# Shaping a nanobody against a DUF86 domain-containing protein

How can a binder cover a greasy patch that is ringed by charges? This site, on a DUF86 domain-containing protein from Phaeodactylibacter sp., combined the nonpolar target residues I73, F76, I79, I91 and A95 with the lysines K71, K72, K86, K94 and K99. A nanobody had to bury the first group without stranding the charged tips of the second. All structures and binding outcomes here were predicted by computer, and none was tested experimentally.

Target sequence: MSARPDDRERFIHIIEAIDRIKRFTGEMDFEAFSKDEVVQFAIIKNFEIIGEAAYHLTDEVREANPQVEWKKIMAFRHILVHDYYKINLEIVWKARKNKIDELRKQIKEILAENQ

Starting nanobody: QVQLVESGGGSVQAGGSLRLSCAASGNVDDLQMMGWFRQAPGKEREGVAALLVFVGAAYYADSVKGRFTVSLDNAKNTVYLQMNSLKPEDTALYYCAAALRYDHDGRLRAGAYDYWGQGTQVTVSA

Modelled complex:
């Protein structure tokens, strides 16, 4: 079953946001990241983009791809948006380290299946 | 609706180790935070460790930093508390807790948690 055009664009937005996070952090370690507010805000914004794109996917597409942690991805966006003054930089960094590579792989596989 | 079941409590001598487990069931996809608390006789319940479930970010009370480690097995929906270098003052009834919403300031506060296990006893003898 092919994804709708709107869903396809949202998958592309997720991929692009992940790639921006990786590019903007480059070879930084956490210490370097913690000292660079411009990079901090840039990658926080891209995590928000990922969560928003996931939120706007159709229910059909999310249900068809349960291997993706959709609820947690969208909840993470809410944490970043609603508690911004409380955001621990370690939380953002762990999302970059632990979650975005697998998510990118999952989204690429979904796009390949719908081509 | 979430159920939490702790296990792994017991008696050890000071310097020993124990690993506690907390198996979560029910609507576990809705959980954003999990935590470990303890209550010694005559004392108030205190937060020990917290975990932001999605990313695996852990936070610890000062009294246990470097000795305790929290971890998550996503496949089993089970949170662990590895307790090393145990001291007699670690003796307490240990509770697993879970929350629907992440509360950064409430990570070690019982009021931030929605679901509770029944507790498992840890006893550390001198």
């Amino acid at each position: 079953m092919s994804a709708r055009p709107d869903d396809r664009e949202r998958f592309i937005h997720i991929i692009e946001a992940i790639d921006r996070i990786k590019r903007f952090t480059g070879e930084m370690d956490f210490e370097a990241f913690s000292k660079d507010e411009v990079v901090q805000f840039a990658i926080i914004k891209n995590f928000e983009i990922i969560g928003e794109a996931a939120y706007h996917l159709t229910d059909e597409v999310r249900e068809a791809n349960p291997q993706v942690e959709w609820k947690k991805i969208m909840a993470f966006r809410h944490i970043l948006v609603h508690d911004y003054y409380k955001i621990n930089l370690e939380i953002v960094w762990k999302a970059r380290k632990n979650k975005i590579d697998e998510l990118r792989k999952q989204i690429k596989e979904i796009l390949a299946e719908n081509q | 609706q979430v159920q939490l079941v702790e296990s792994g409590g017991g008696s050890v001598q000071a310097g020993g180790s124990l690993r506690l487990s907390c198996a979560a069931s029910g609507n576990v996809d809705d959980l954003q935070m999990m935590g470990w608390f303890r209550q010694a006789p005559g004392k108030e319940r205190e937060g020990v460790a917290a975990l932001l479930v999605f990313v695996g970010a852990a936070y610890y009370a000062d009294s246990v930093k470097g000795r305790f480690t929290v971890s998550l097995d996503n496949a089993k929906n089970t949170v662990y508390l590895q307790m090393n270098s145990l001291k007699p003052e670690d003796t307490a009834l240990y509770y697993c807790a879970a929350a629907l919403r992440y509360d950064h300031d409430g990570r070690l506060r019982a009021g931030a948690y929605d679901y509770w296990g029944q507790g498992t006893q840890v006893t550390v003898s001198a």

Numbering runs sequentially along each chain and follows no antibody scheme. Substitutions always refer to the nanobody, and each round began from the best design so far, called the current lead.

## Round 1: V55S

Binder V55, in CDR2, rested against target F76, K94 and A95, and its backbone hydrogen-bonded to N98. With serine there, the design came out far behind the start in the prediction. It could not be placed reliably on the target, perhaps because a small hydroxyl-bearing side chain left F76 poorly covered in these surroundings.

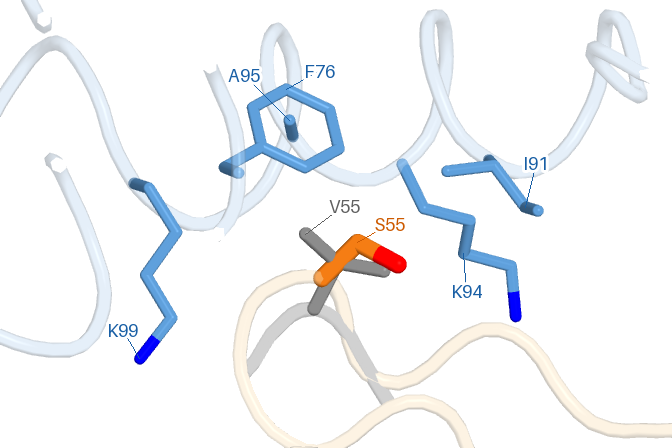
V55S beside target F76, I91, K94, A95 and K99, with the old side chain gray, the new one orange and target residues blue. Only one of the repeated predictions is pictured each time, with dashes for its possible hydrogen bonds; a bond that most other predictions lack is treated as absent in the text.

## Round 2: L31I/V55S/A57F

The same serine was combined with substitutions at binder L31, which grazed target K72 from CDR1, and A57, which met target I91 from CDR2. This variant also finished far behind, with no dependable binding geometry. V55S had done as much alone, so the other two substitutions could not be judged.

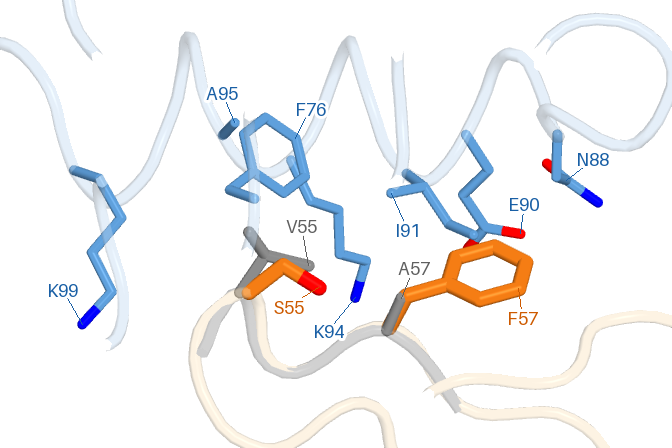
V55S and A57F laid onto the earlier design's pose, near target F76, E90, I91, K94 and A95.

## Round 3: Y102W/H104L/D105I

In CDR3, binder Y102 lay against target I79 and I91, H104 against N88, and D105 against K86. The prediction put the triple substitution far behind and left its placement uncertain. Setting greasy side chains opposite an amide and a lysine may have been costly, though no single substitution could be blamed.

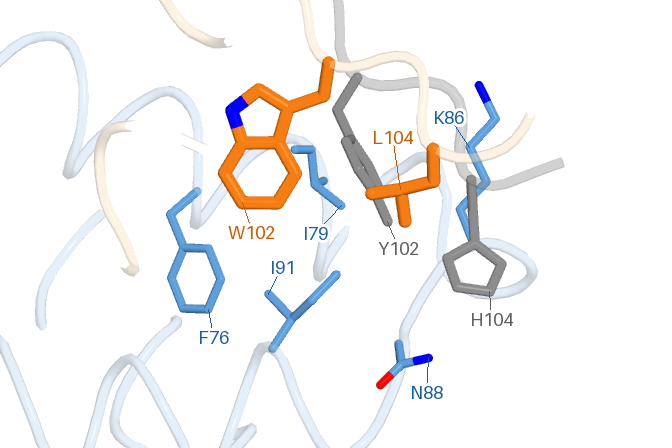
Y102W and H104L with target F76, I79, K86, N88 and I91.

## Round 4: Q32N/L52H/V55S

Binder Q32 contacted target A75, L52 contacted I91, and V55 still lay against F76, K94 and A95. Replacing them together brought the design out ahead in the prediction, and it became the current lead.

H52 reached both F76 and I91. S55 met I91, K94 and A95 and kept the backbone bond to N98, while N32 only brushed A75. Elsewhere, binder A57 gained contact with target K94, and binder F54 lost contact with E69. One reading is that the histidine ring took over the covering of F76, making serine acceptable at 55. Neither Q32N nor L52H was tried alone, so the credit belonged to the combination.

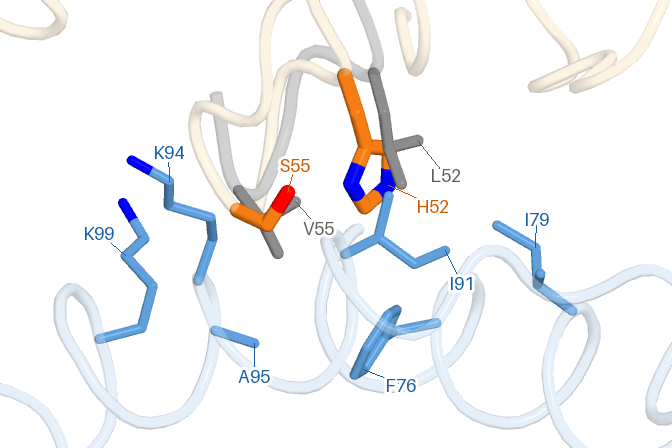
V55S and L52H among target F76, I79, I91, K94, A95 and K99.

## Round 5: F54I

Binder F54, in CDR2, nestled among target K72, I73, F76, A95 and K99. Isoleucine left the design far behind the current lead, without a credible modelled complex. Although still hydrophobic, a shorter, branched side chain probably could not fill the space that a flat ring had occupied.

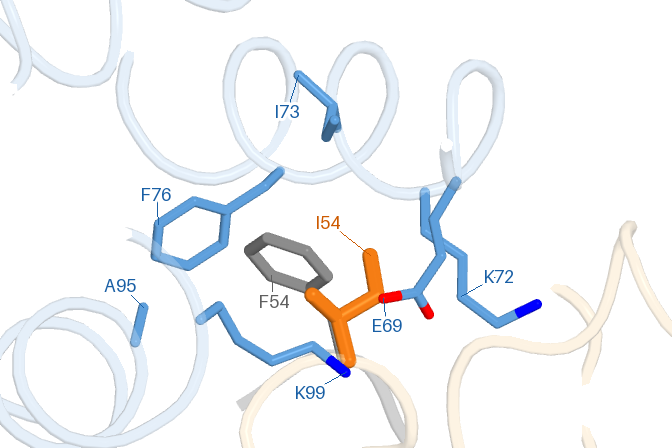
F54I laid onto the earlier design's pose, with target K72, I73, F76, A95 and K99.

## Round 6: L31I

Binder L31, at the edge of target K72, was now changed alone. The variant came out ahead in the prediction and took over as the current lead. I31 touched K72 just as lightly, so the contacts did not explain the gain. Branching closer to the backbone may have steadied CDR1.

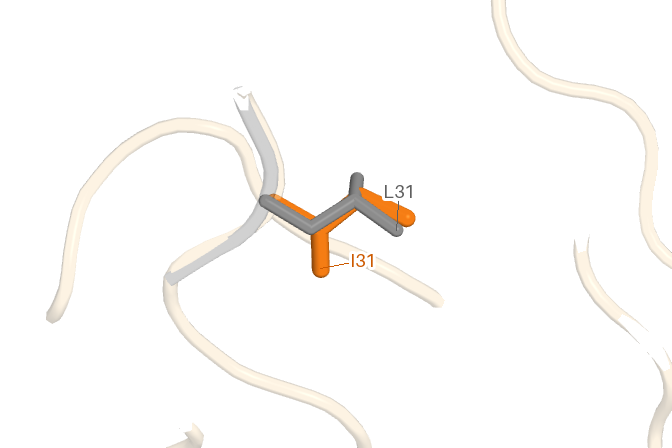
L31I, with no target residue close enough to be drawn.

## Round 7: Y102W

Tryptophan replaced binder Y102, which covered target I79 and I91. The prediction was about level with the current lead, and tyrosine stayed. W102 covered the same isoleucines, and binder Y59 gained a hydrogen bond to target N88. Either ring seemed to suit this patch, which shifted suspicion for round 3 toward H104L, D105I or the combination.

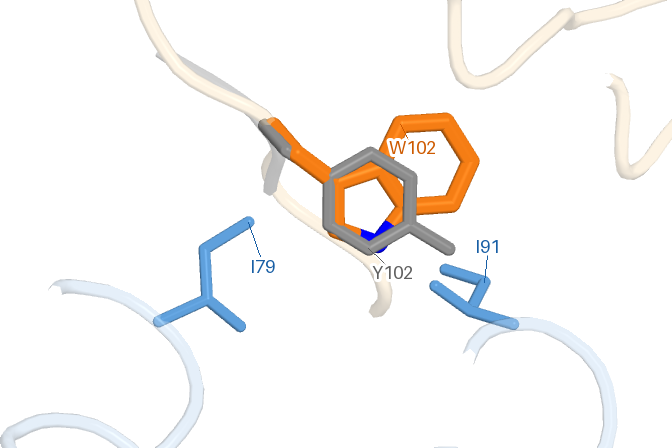
Y102W next to target I79 and I91.

## Round 8: D29G

Binder D29, in CDR1, hydrogen-bonded to target K72 through its backbone. The glycine variant fell behind in the prediction and was set aside. That bond survived, so the loss probably lay elsewhere: glycine loosens a loop, and it also removed a negative charge near target K71 and K72.

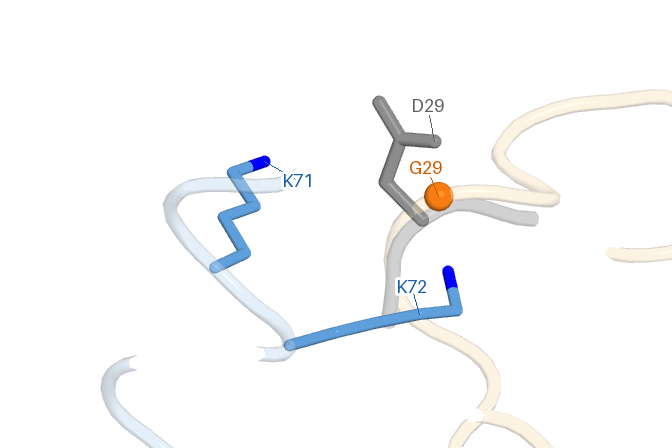
D29G near target K71 and K72.

## Round 9: H104E

In the current lead, binder H104 both touched and hydrogen-bonded to target N88. Glutamate came out ahead in the prediction and was carried forward. E104 kept the same interactions with N88. Its carboxylate may have accepted the hydrogen bond more readily or benefited from nearby target K86, although no salt bridge between them appeared.

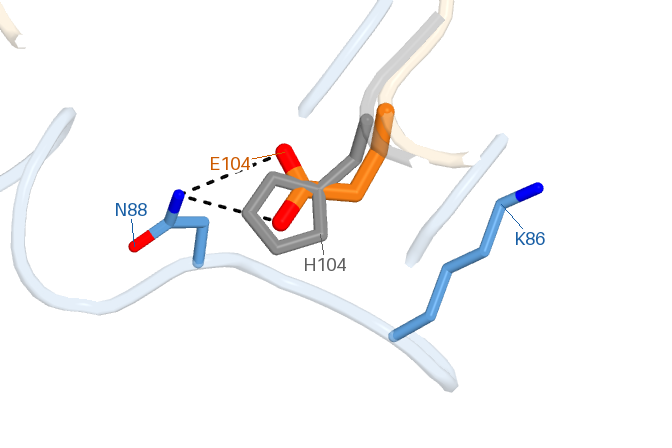
H104E with target K86 and N88.

## Round 10: Y102V

Valine was tried in place of the binder tyrosine spanning target I79 and I91. This design landed far behind, and the modelling could not settle on a bound arrangement. Valine is nonpolar, but it presumably lacked the reach shared by tyrosine and tryptophan.

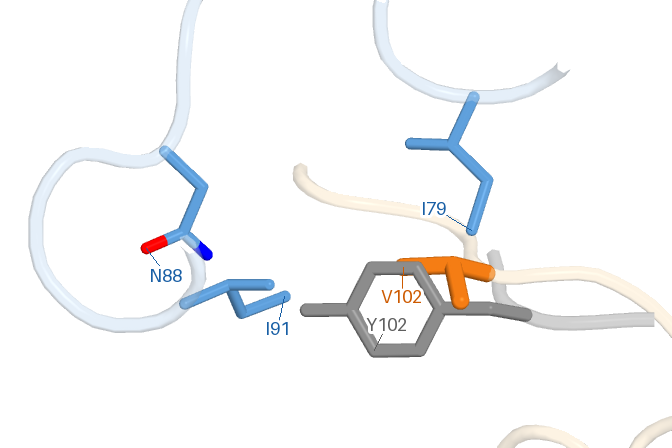
Y102V beside target I79, N88 and I91.

## Round 11: I31D

By this stage, binder I31 was modelled with a backbone hydrogen bond to target K72. Aspartate put the design far behind the current lead. The bond persisted, so the contacts offered no explanation. Despite the neighbouring lysine, this position may have needed a nonpolar side chain to support the nanobody's own loop.

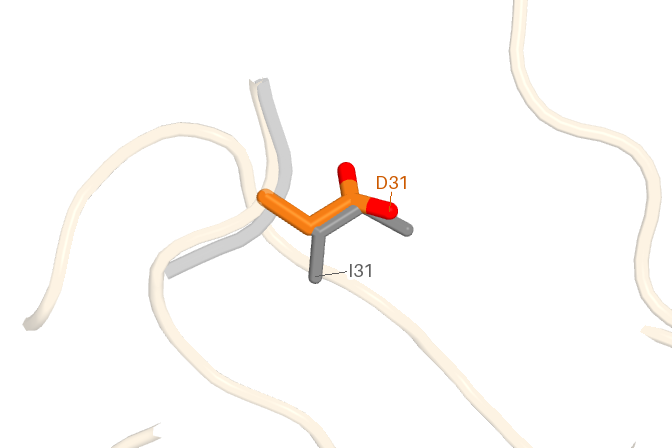
I31D, shown without target residues because none lies close enough.

## Round 12: H52V

Binder H52 bridged target F76 and I91. With valine, the prediction dropped far behind and gave no trustworthy placement. A short side chain probably could not reach both partners. This fitted the idea that H52 covered F76 once position 55 was serine.

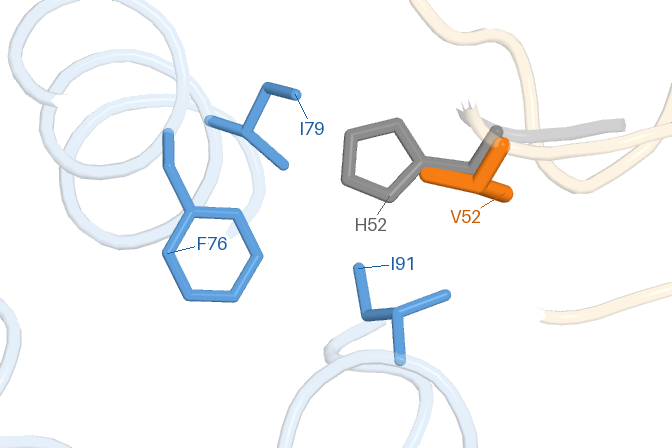
H52V with target F76, I79 and I91.

## Round 13: Y102A

The binder's ring over target I79 and I91 was cut back to a methyl group. Far behind in the prediction, the variant had no well-defined position on the target. As with valine, the likely cause was lost coverage of the isoleucines.

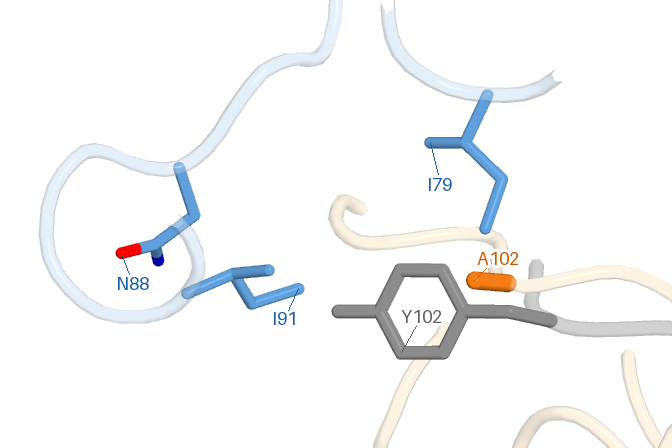
Y102A near target I79, N88 and I91.

## Round 14: I31E/F54W/E104L

Binder I31 made its backbone bond to target K72, F54 sat among K72, I73, F76, A95 and K99, and E104 hydrogen-bonded to N88. Substituting all three left the design behind in the prediction, and the current lead stood.

E31 kept the backbone bond. W54 retained the phenylalanine's partners and also touched and hydrogen-bonded to target E69. L104 lay against K86 and N88 but lost its hydrogen bond. Salt bridges appeared from binder R101 to target D83 and from binder D103 to target K86. The added contacts did not ensure a better result. An acid at 31 or the lost bond at 104 may have outweighed them, and tryptophan's own effect remained unknown.

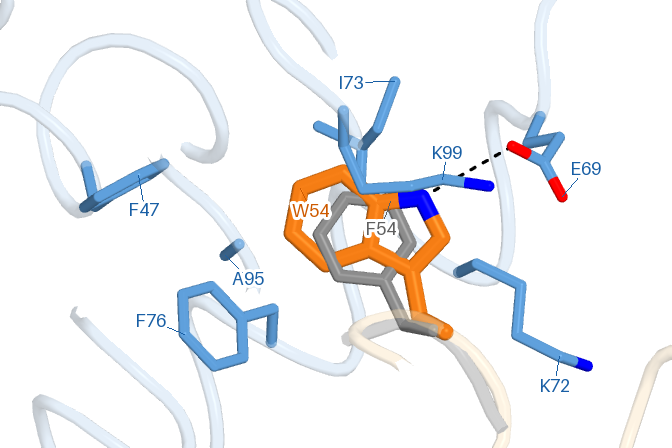
F54W surrounded by target F47, E69, K72, I73, F76, A95 and K99.

## Round 15: F54M

Methionine took the place of binder F54 amid target K72, I73, F76, A95 and K99. It came out far behind, with no convincing bound model. A flexible chain apparently stood in for the ring no better than isoleucine had.

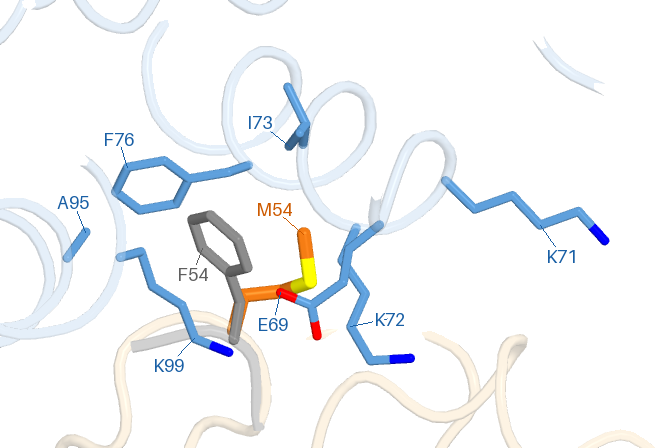
F54M laid onto the earlier design's pose, with target E69, K72, I73, F76, A95 and K99.

## What this target wants from a binder

The best design was the lead from round 9, carrying L31I/Q32N/L52H/V55S/H104E. It came out far ahead of the start in the prediction, with a confidently modelled interface.

Final nanobody: QVQLVESGGGSVQAGGSLRLSCAASGNVDDINMMGWFRQAPGKEREGVAALHVFSGAAYYADSVKGRFTVSLDNAKNTVYLQMNSLKPEDTALYYCAAALRYDEDGRLRAGAYDYWGQGTQVTVSA

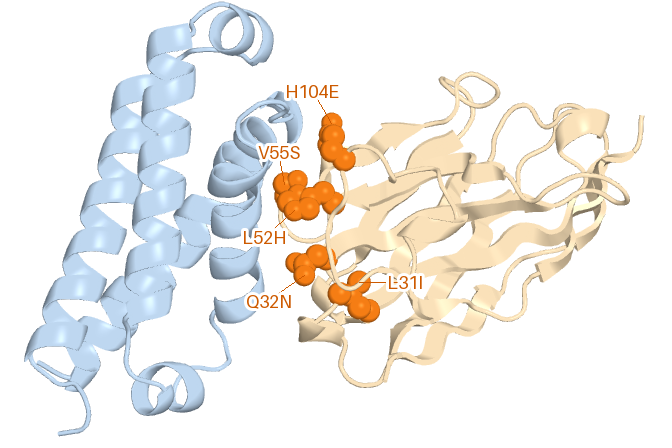
The whole final complex, with the target pale blue, the binder pale orange and side chains that differ from the start as orange spheres.

The predictions favored rings over the target's nonpolar centre: binder H52 across F76 and I91, F54 beside I73, F76 and A95, and tyrosine or tryptophan at 102 over I79 and I91. Binder S55, with its backbone bond to target N98, was favored only alongside N32 and H52.

Around the rim they favored acids, with binder D29 near target K72 and E104 hydrogen-bonded to N88. Binder D30 and D105 formed modelled salt bridges to target K71 and K86, though neither was changed alone. Position 31 was the exception, doing best with isoleucine.

The predictions argued against replacing the central rings with aliphatic side chains, placing glycine at 29 or aspartate at 31, and, less certainly, making positions 104 and 105 greasy.